# Fitting a minibinder to a MarR regulator

How can a small protein grip a surface that mixes oily side chains with charges of both signs? It must cover the nonpolar groups while compensating any polar group it takes away from water. Our target, a MarR family transcriptional regulator from Rubrobacter xylanophilus, poses this problem to a 74-residue binder.

Target sequence: MSDRDERRDELLAELDRRAREFNAQAVMFSQAVAGRLGINATDLQCVNILSQMGPMTVGRLAEVTGLTAGAITGVVDRLESAGYARRERDPEDRRRVIVSLTLGDGGRGISPMFDAIRRASAELYSGYTDEELALILDFFAKAVPVLREQTVRLREGTPGGADPSPQP

Starting binder: MSLDFAEFQEFWEAFREGGPDARERAREILREQGLDDEEIARVEAEIRRPPSLFGYGLLYVYAYAQELLRERRR

This is the structural model for those sequences.
């Protein structure tokens, strides 16, 4: 095995370790945000999706999140009760319900909470050149579709064989 | 009164992508929601700041603009 092959193997192993650490930390950060907002982590995931993609039907939200329609109904109930979302009828199809963000009194304090992470992130980015940031951007632009495709495959069951699911 | 999120997202997209005409139309969206020109300039400055690591930029700026509107209405 060549020295180049060993170096590449070591690099990929380190990438795997750092990706695992990042994913775990991102989950913990999201849980902390949800706690500060008085909602659960699934509810916050829906807030994030609505903030990125805009208003959408309950059905579309279920599709994007992979949650059941019943679970999305519960999420939307909790978000409305907390003052972070609102239901309205679709003006083009009154049988459909559109969920949108609204930040009444419940949204007070959101901007100061995120201000610190914005400053810390700006400091992180300042350590990179524009070319290095462009490479990082290219990686995420390619990685997201890969993850989306694999997520769909996992939801459609186990490829290639029978697999009895372990029970917790 | 609160800011309509869909109209705010339209402002956000127009501000980040557009030329002078699109930006002026986007500013008019926020004026119709009740912000004055100084408040709009403060919102635009927040959009120009580097984004957060976890992608909360639009939510942050929307909440920021909503707080400006609430403070003036007190």
């Amino acid at each position: 095995m060549s020295d180049r092959d060993e170096r590449r193997d070591e690099l990929l192993a380190e990438l795997d370790r750092r990706a695992r650490e990042f994913n775990a930390q991102a989950v913990m950060f999201s849980q902390a945000v949800a706690g500060r907002l008085g909602i659960n982590a699934t509810d916050l995931q829906c807030v994030n999706i609505l903030s990125q993609m805009g208003p959408m039907t309950v059905g579309r939200l279920a599709e994007v999140t992979g949650l059941t329609a019943g679970a999305i109904t519960g999420v939307v109930d909790r978000l409305e009760s907390a003052g972070y979302a609102r239901r309205e009828r679709d003006p083009e199809d009154r049988r459909r319900v559109i969920v949108s963000l609204t930040l009444g009194d419940g949204g007070r304090g959101i901007s100061p909470m995120f201000d610190a992470i914005r400053r810390a992130s700006a400091e992180l980015y300042s350590g990179y050149t524009d070319e290095e940031l462009a490479l990082i951007l290219d990686f995420f632009a390619k990685a997201v579709p890969v993850l989306r495709e694999q997520t769909v495959r996992l939801r459609e069951g186990t490829p290639g064989g029978a697999d009895p699911s372990p029970q917790p | 009164m609160s800011l309509d999120f869909a109209e705010f997202q339209e402002f956000w997209e127009a501000f980040r992508e557009g030329g002078p005409d699109a930006r002026e139309r986007a500013r008019e969206i926020l004026r119709e929601q009740g912000l004055d020109d100084e408040e709009i300039a403060r919102v635009e400055a927040e959009i120009r700041r580097p984004p957060s690591l976890f992608g909360y930029g639009l939510l942050y700026v929307y909440a920021y603009a909503q707080e400006l509107l609430r403070e003036r209405r007190r």

All structures and binding effects here are model predictions, not experimental findings. Each trial makes replacements in the reference, the best binder so far.

## Phe5 to Leu, Leu58 to Ile, Glu67 to Lys

Problem: Would these replacements be expected to raise or lower binding?

Solution: Lower it, most likely. Phe5, in the binder's first helix, rests on target Leu50, Ser51 and Leu101, while Leu58 and Glu67, in its fourth, only graze the target. The variant has no reliable pose, leaving the cause open.

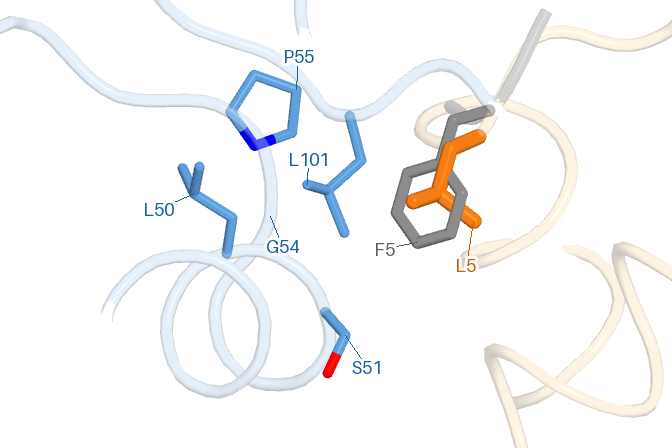
Phe5 to Leu near target Leu50, Ser51 and Leu101, with the old side chain gray, the new orange and target residues blue. Only one of the repeated predictions is pictured each time, with dashes for its possible hydrogen bonds; the text follows the consensus of the predictions, so the two can differ.

## Phe5 to Leu, Arg49 to Glu, Arg70 to Lys

Problem: Is it true that these replacements would leave binding unaffected?

Solution: No, predicted binding drops. The binder's loop residue Arg49 pairs with target Asp115, and its Arg70 hydrogen-bonds to the backbone of target Leu103 and Gly104. Either could suffer, but no dependable pose emerges.

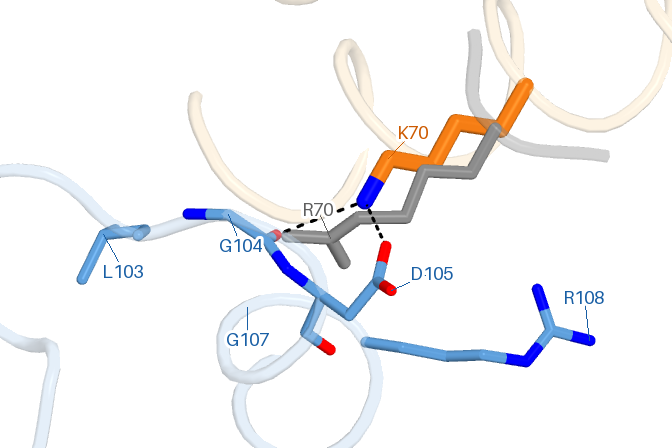
Arg70 to Lys near target Leu103, Gly104 and Arg108.

## Glu46 to Tyr, Gly55 to Arg

Problem: If we introduce this pair, should we expect improvement?

Solution: No, expect a decline, with no trustworthy pose. Tyrosine cannot keep the salt bridge from Glu46, in the binder's third helix, to target Arg118. Binder Gly55 has no steady contact, but arginine might strain its loop.

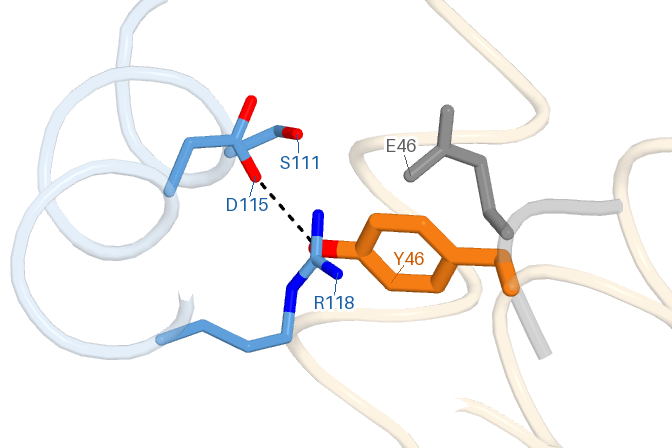
Glu46 to Tyr near target Asp115 and Arg118.

## Pro50 to Asn, Arg74 to Leu

Problem: Should this pair raise or lower predicted binding?

Solution: Neither, so the reference stays. Binder Asn50 lies against target Arg118, losing proline's backbone hydrogen bond there and its contact with target Ala122. Removing the binder's terminal charge near target Arg108 may compensate.

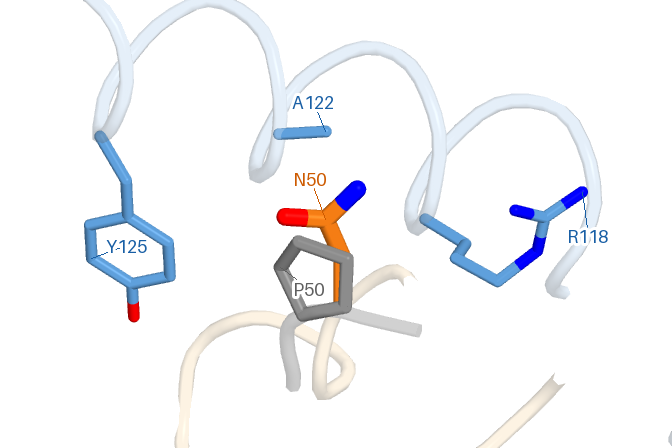
Pro50 to Asn near target Arg118 and Ala122.

## Gln9 to Arg, Tyr60 to Lys

Problem: Would binding be unaffected by these two replacements?

Solution: No, predicted binding rises, and this becomes the reference. In the binder's fourth helix, Lys60 still lies on target Phe114, but turns tyrosine's hydrogen bond with target Asp115 into a salt bridge and adds hydrogen bonds to target Ser111. Binder Arg9 bonds to the backbone of target Ser51 as well as Gln52. Either replacement could be responsible.

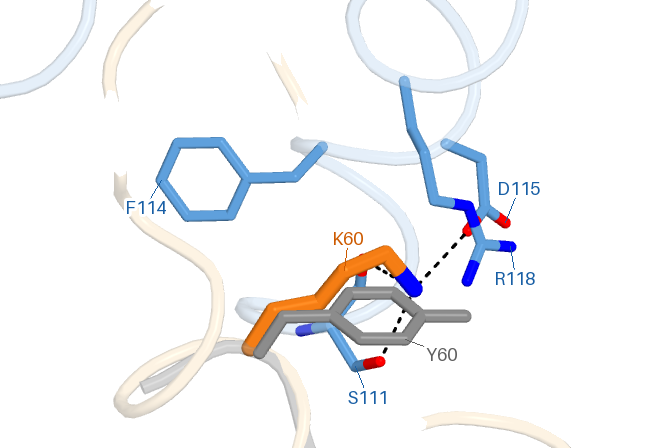
Tyr60 to Lys near target Ser111, Phe114 and Asp115.

## Phe5 to Ser, Pro51 to Asn, Lys60 to Leu

Problem: Should we expect these replacements to improve the binder?

Solution: No, expect a steep decline, without a reliable pose. Leucine cannot pair with target Asp115, serine offers target Leu101 little nonpolar surface, and asparagine may loosen the binder's loop.

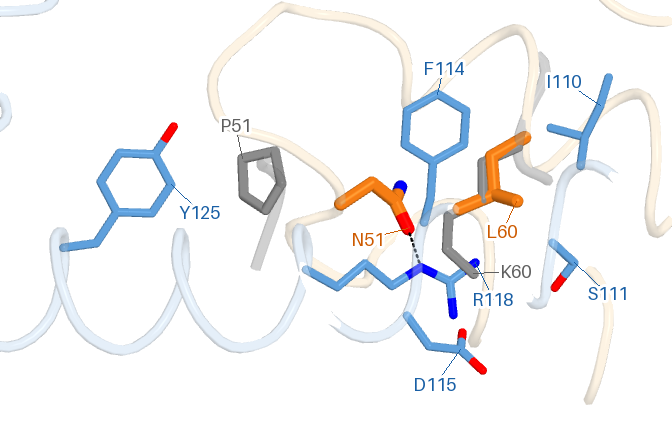
Lys60 to Leu and Pro51 to Asn near target Asp115, Arg118 and Tyr125.

## Glu46 to Lys, Pro50 to Ala, Lys60 to Arg

Problem: Would these replacements be expected to raise or lower binding?

Solution: Neither, most likely, and the reference stays. Binder Arg60 keeps the bridge to target Asp115, and Lys46 switches partners from target Arg118 to Asp115. Binder Ala50 loses contact with target Ala122. The charged patch seems to accept several arrangements.

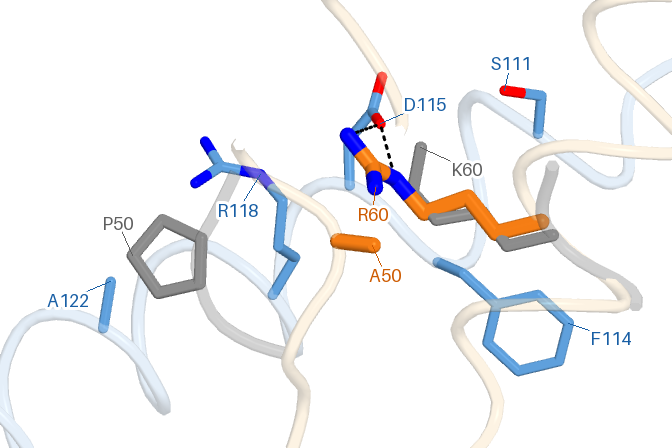
Lys60 to Arg and Pro50 to Ala near target Asp115, Arg118 and Ala122.

## Ser2 to Tyr, Phe5 to Leu, Phe54 to Met

Problem: Is it true that this set would leave binding unaffected?

Solution: No, predicted binding rises, and all three carry forward. Binder Tyr2 reaches target Leu103 and Gly104, where serine only brushed Thr102. Binder Leu5 shifts from target Ser51 to Gly54 and Pro55, keeping Leu101. In the loop, Met54 retains target Ala26 and Phe29 but releases Phe22 and Ile117. Credit cannot be divided, though Leu5 is evidently tolerable here.

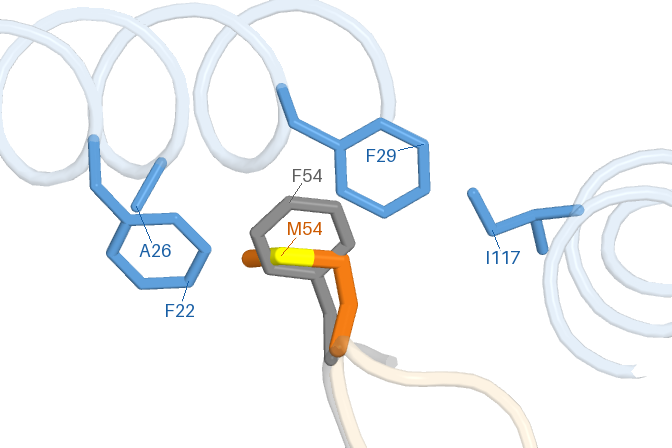
Phe54 to Met near target Phe22, Ala26, Phe29 and Ile117.

## Arg49 to Asp, Ala63 to Met

Problem: If we introduce this pair, should we expect improvement?

Solution: No, expect a large decline, with no credible pose. Binder Ala63, in the fourth helix, sits against target Ile110 and Ser111, where methionine may not fit. The simultaneous charge reversal beside target Arg118 prevents firm blame.

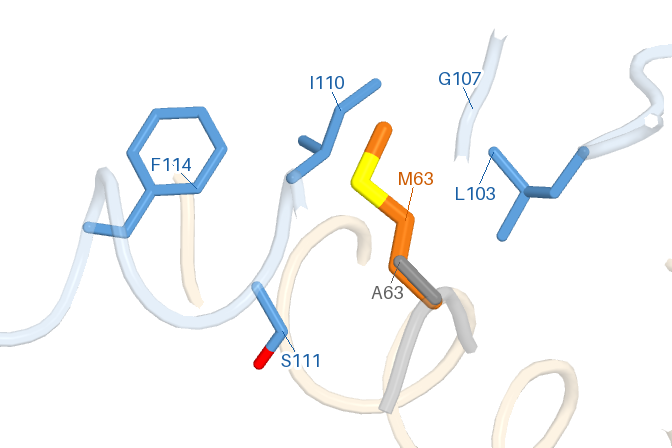
Ala63 to Met near target Ile110 and Ser111.

## Met54 to Leu, Lys60 to Asp

Problem: Should this pair raise or lower predicted binding?

Solution: Lower it. Binder Leu54 regains target Phe22, while Asp60 bridges to target Arg118 instead of Asp115 and packs less widely. A short acid near another acid is the plausible, though unisolated, cost.

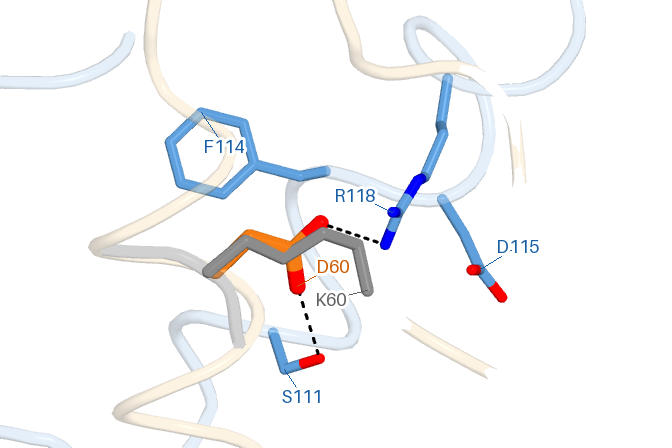
Lys60 to Asp near target Asp115 and Arg118.

## Arg9 to Leu, Gln66 to Asn

Problem: Would binding be unaffected by these two replacements?

Solution: No, predicted binding rises, giving a new reference. Binder Asn66 settles on target Leu103, which glutamine only skimmed. Yet binder Leu9 gives up its hydrogen bond to target Gln52 and makes only glancing contact, so the contacts explain little.

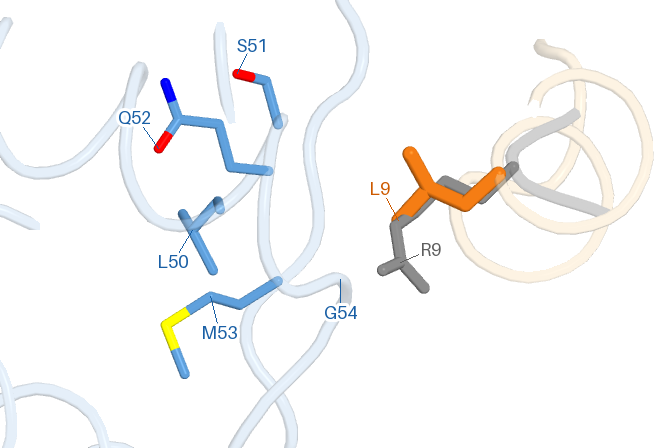
Arg9 to Leu near target Gln52, Met53 and Gly54.

## Leu58 to Pro

Problem: If we introduce Leu58 to Pro, should the binder improve?

Solution: No, expect a sharp decline, with no reliable pose. Leucine hardly meets target Ser51, so the damage is probably structural: proline lacks a backbone amide hydrogen and may distort the binder's fourth helix.

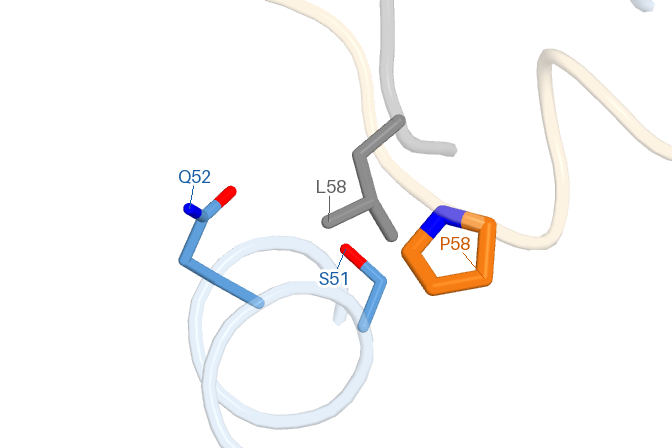
Leu58 to Pro near target Ser51 and Gln52.

## Leu9 to Lys, Pro51 to Ile

Problem: Would this pair be expected to raise or lower binding?

Solution: Lower it greatly, most likely. Binder Lys9 restores the bond to target Gln52, but Ile51 loses proline's packing on target Tyr125. Since arginine was tolerated at binder position 9, losing the loop's rigid proline is the likelier cause.

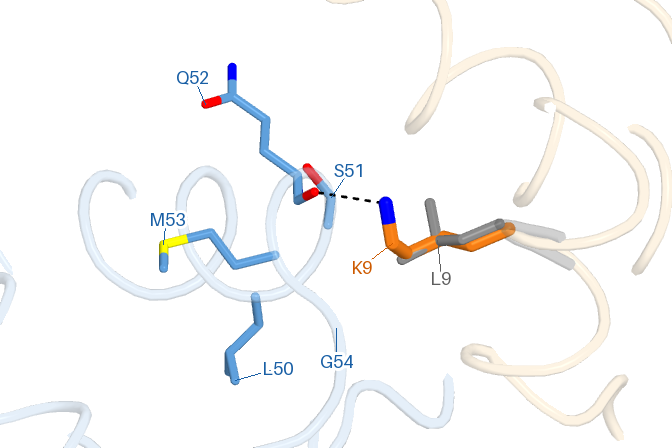
Leu9 to Lys near target Gln52, Met53 and Gly54.

## Arg49 to Asp

Problem: Is it true that Arg49 to Asp would leave binding unaffected?

Solution: No, predicted binding rises, and the replacement is kept. Repulsion from target Arg118 becomes a salt bridge, and binder Pro51 moves from target Tyr125 onto Phe114, Ile117 and Arg118. This points to Met63 as the trouble in the earlier pairing.

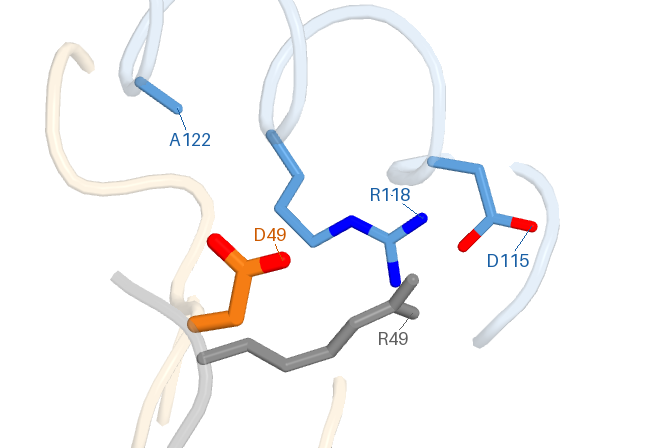
Arg49 to Asp near target Asp115 and Arg118.

## Leu5 to Tyr, Leu58 to Trp

Problem: Should we expect this pair to improve the binder?

Solution: No, expect a decline. Both rings reach target Ser51 and Leu101, but the binder's first helix loses target Pro55 and its loop loses contacts with target Ser121. The bulk may displace the binder.

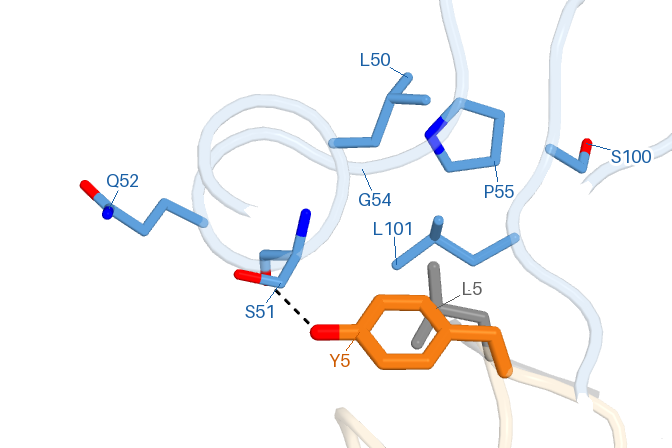
Leu5 to Tyr near target Ser51, Pro55 and Leu101.

## Tyr2 to Glu

Problem: Should Tyr2 to Glu raise or lower predicted binding?

Solution: Lower it greatly. Glutamate turns tyrosine's hydrogen bond with target Arg86 into a salt bridge and bonds to target Thr102, Leu103 and Gly104. Farther away, however, binder Asp49 loses its bridge and Pro51 leaves target Phe114 and Ile117. Local gains may come at the expense of overall fit.

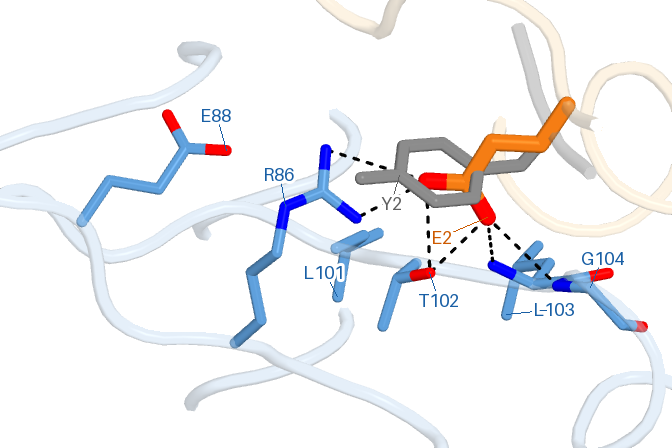
Tyr2 to Glu near target Arg86, Thr102 and Leu103.

## Glu46 to Met, Ser52 to Met, Tyr62 to Arg

Problem: Would binding be unaffected by these replacements?

Solution: No, predicted binding falls steeply, with no dependable pose. Binder Glu46 now only grazes the target, but Ser52 lies against target Tyr125, and Tyr62 covers target Leu101 and Leu103. Crowding the loop or putting charge on those leucines could each hurt.

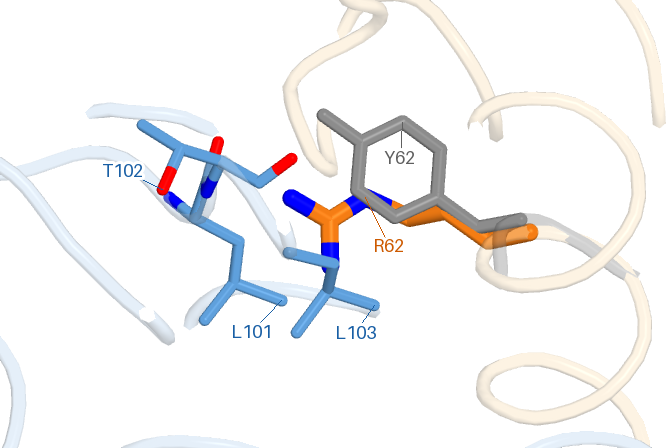
Tyr62 to Arg near target Leu101, Thr102 and Leu103, with the variant laid onto the earlier design's pose.

## What this target wants

The best design is the reference produced by Arg49 to Asp alone. It has a confidently modelled interface and far better predicted binding than the start.

Final binder: MYLDLAEFLEFWEAFREGGPDARERAREILREQGLDDEEIARVEAEIRDPPSLMGYGLLKVYAYANELLRERRR

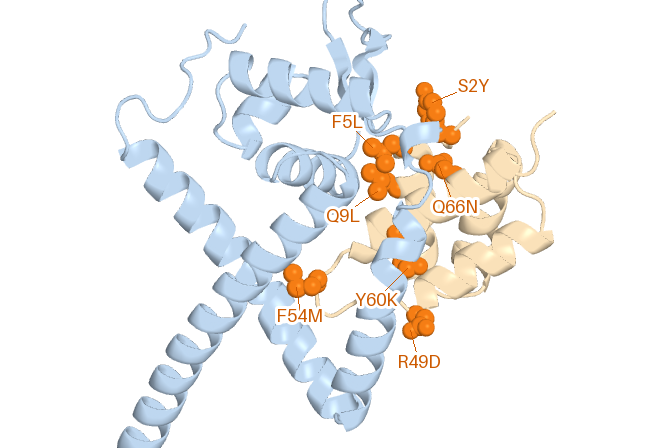
The final complex, with the target pale blue, the binder pale orange and side chains that differ from the start as orange spheres.

The predictions favor complementary charges: an acid at binder position 49 for target Arg118, and a long positive side chain at 60 for target Asp115. Around them, binder Pro51, Met54, Tyr56 and Leu59 cover the nonpolar surface that includes target Phe29, Phe114 and Ile117, while the backbone of binder residues 52 and 53 bonds to target Ser121.

Along the target's Leu101 to Gly104 stretch, the favored design places Tyr2, Leu5, Tyr62, Asn66 and Arg70, combining packing with backbone hydrogen bonds. The clearest things to avoid in the binder are proline at 58 and glutamate at 2. Combined trials also caution against enlarging Ala63, replacing Pro51 or installing large rings at 5 and 58 together.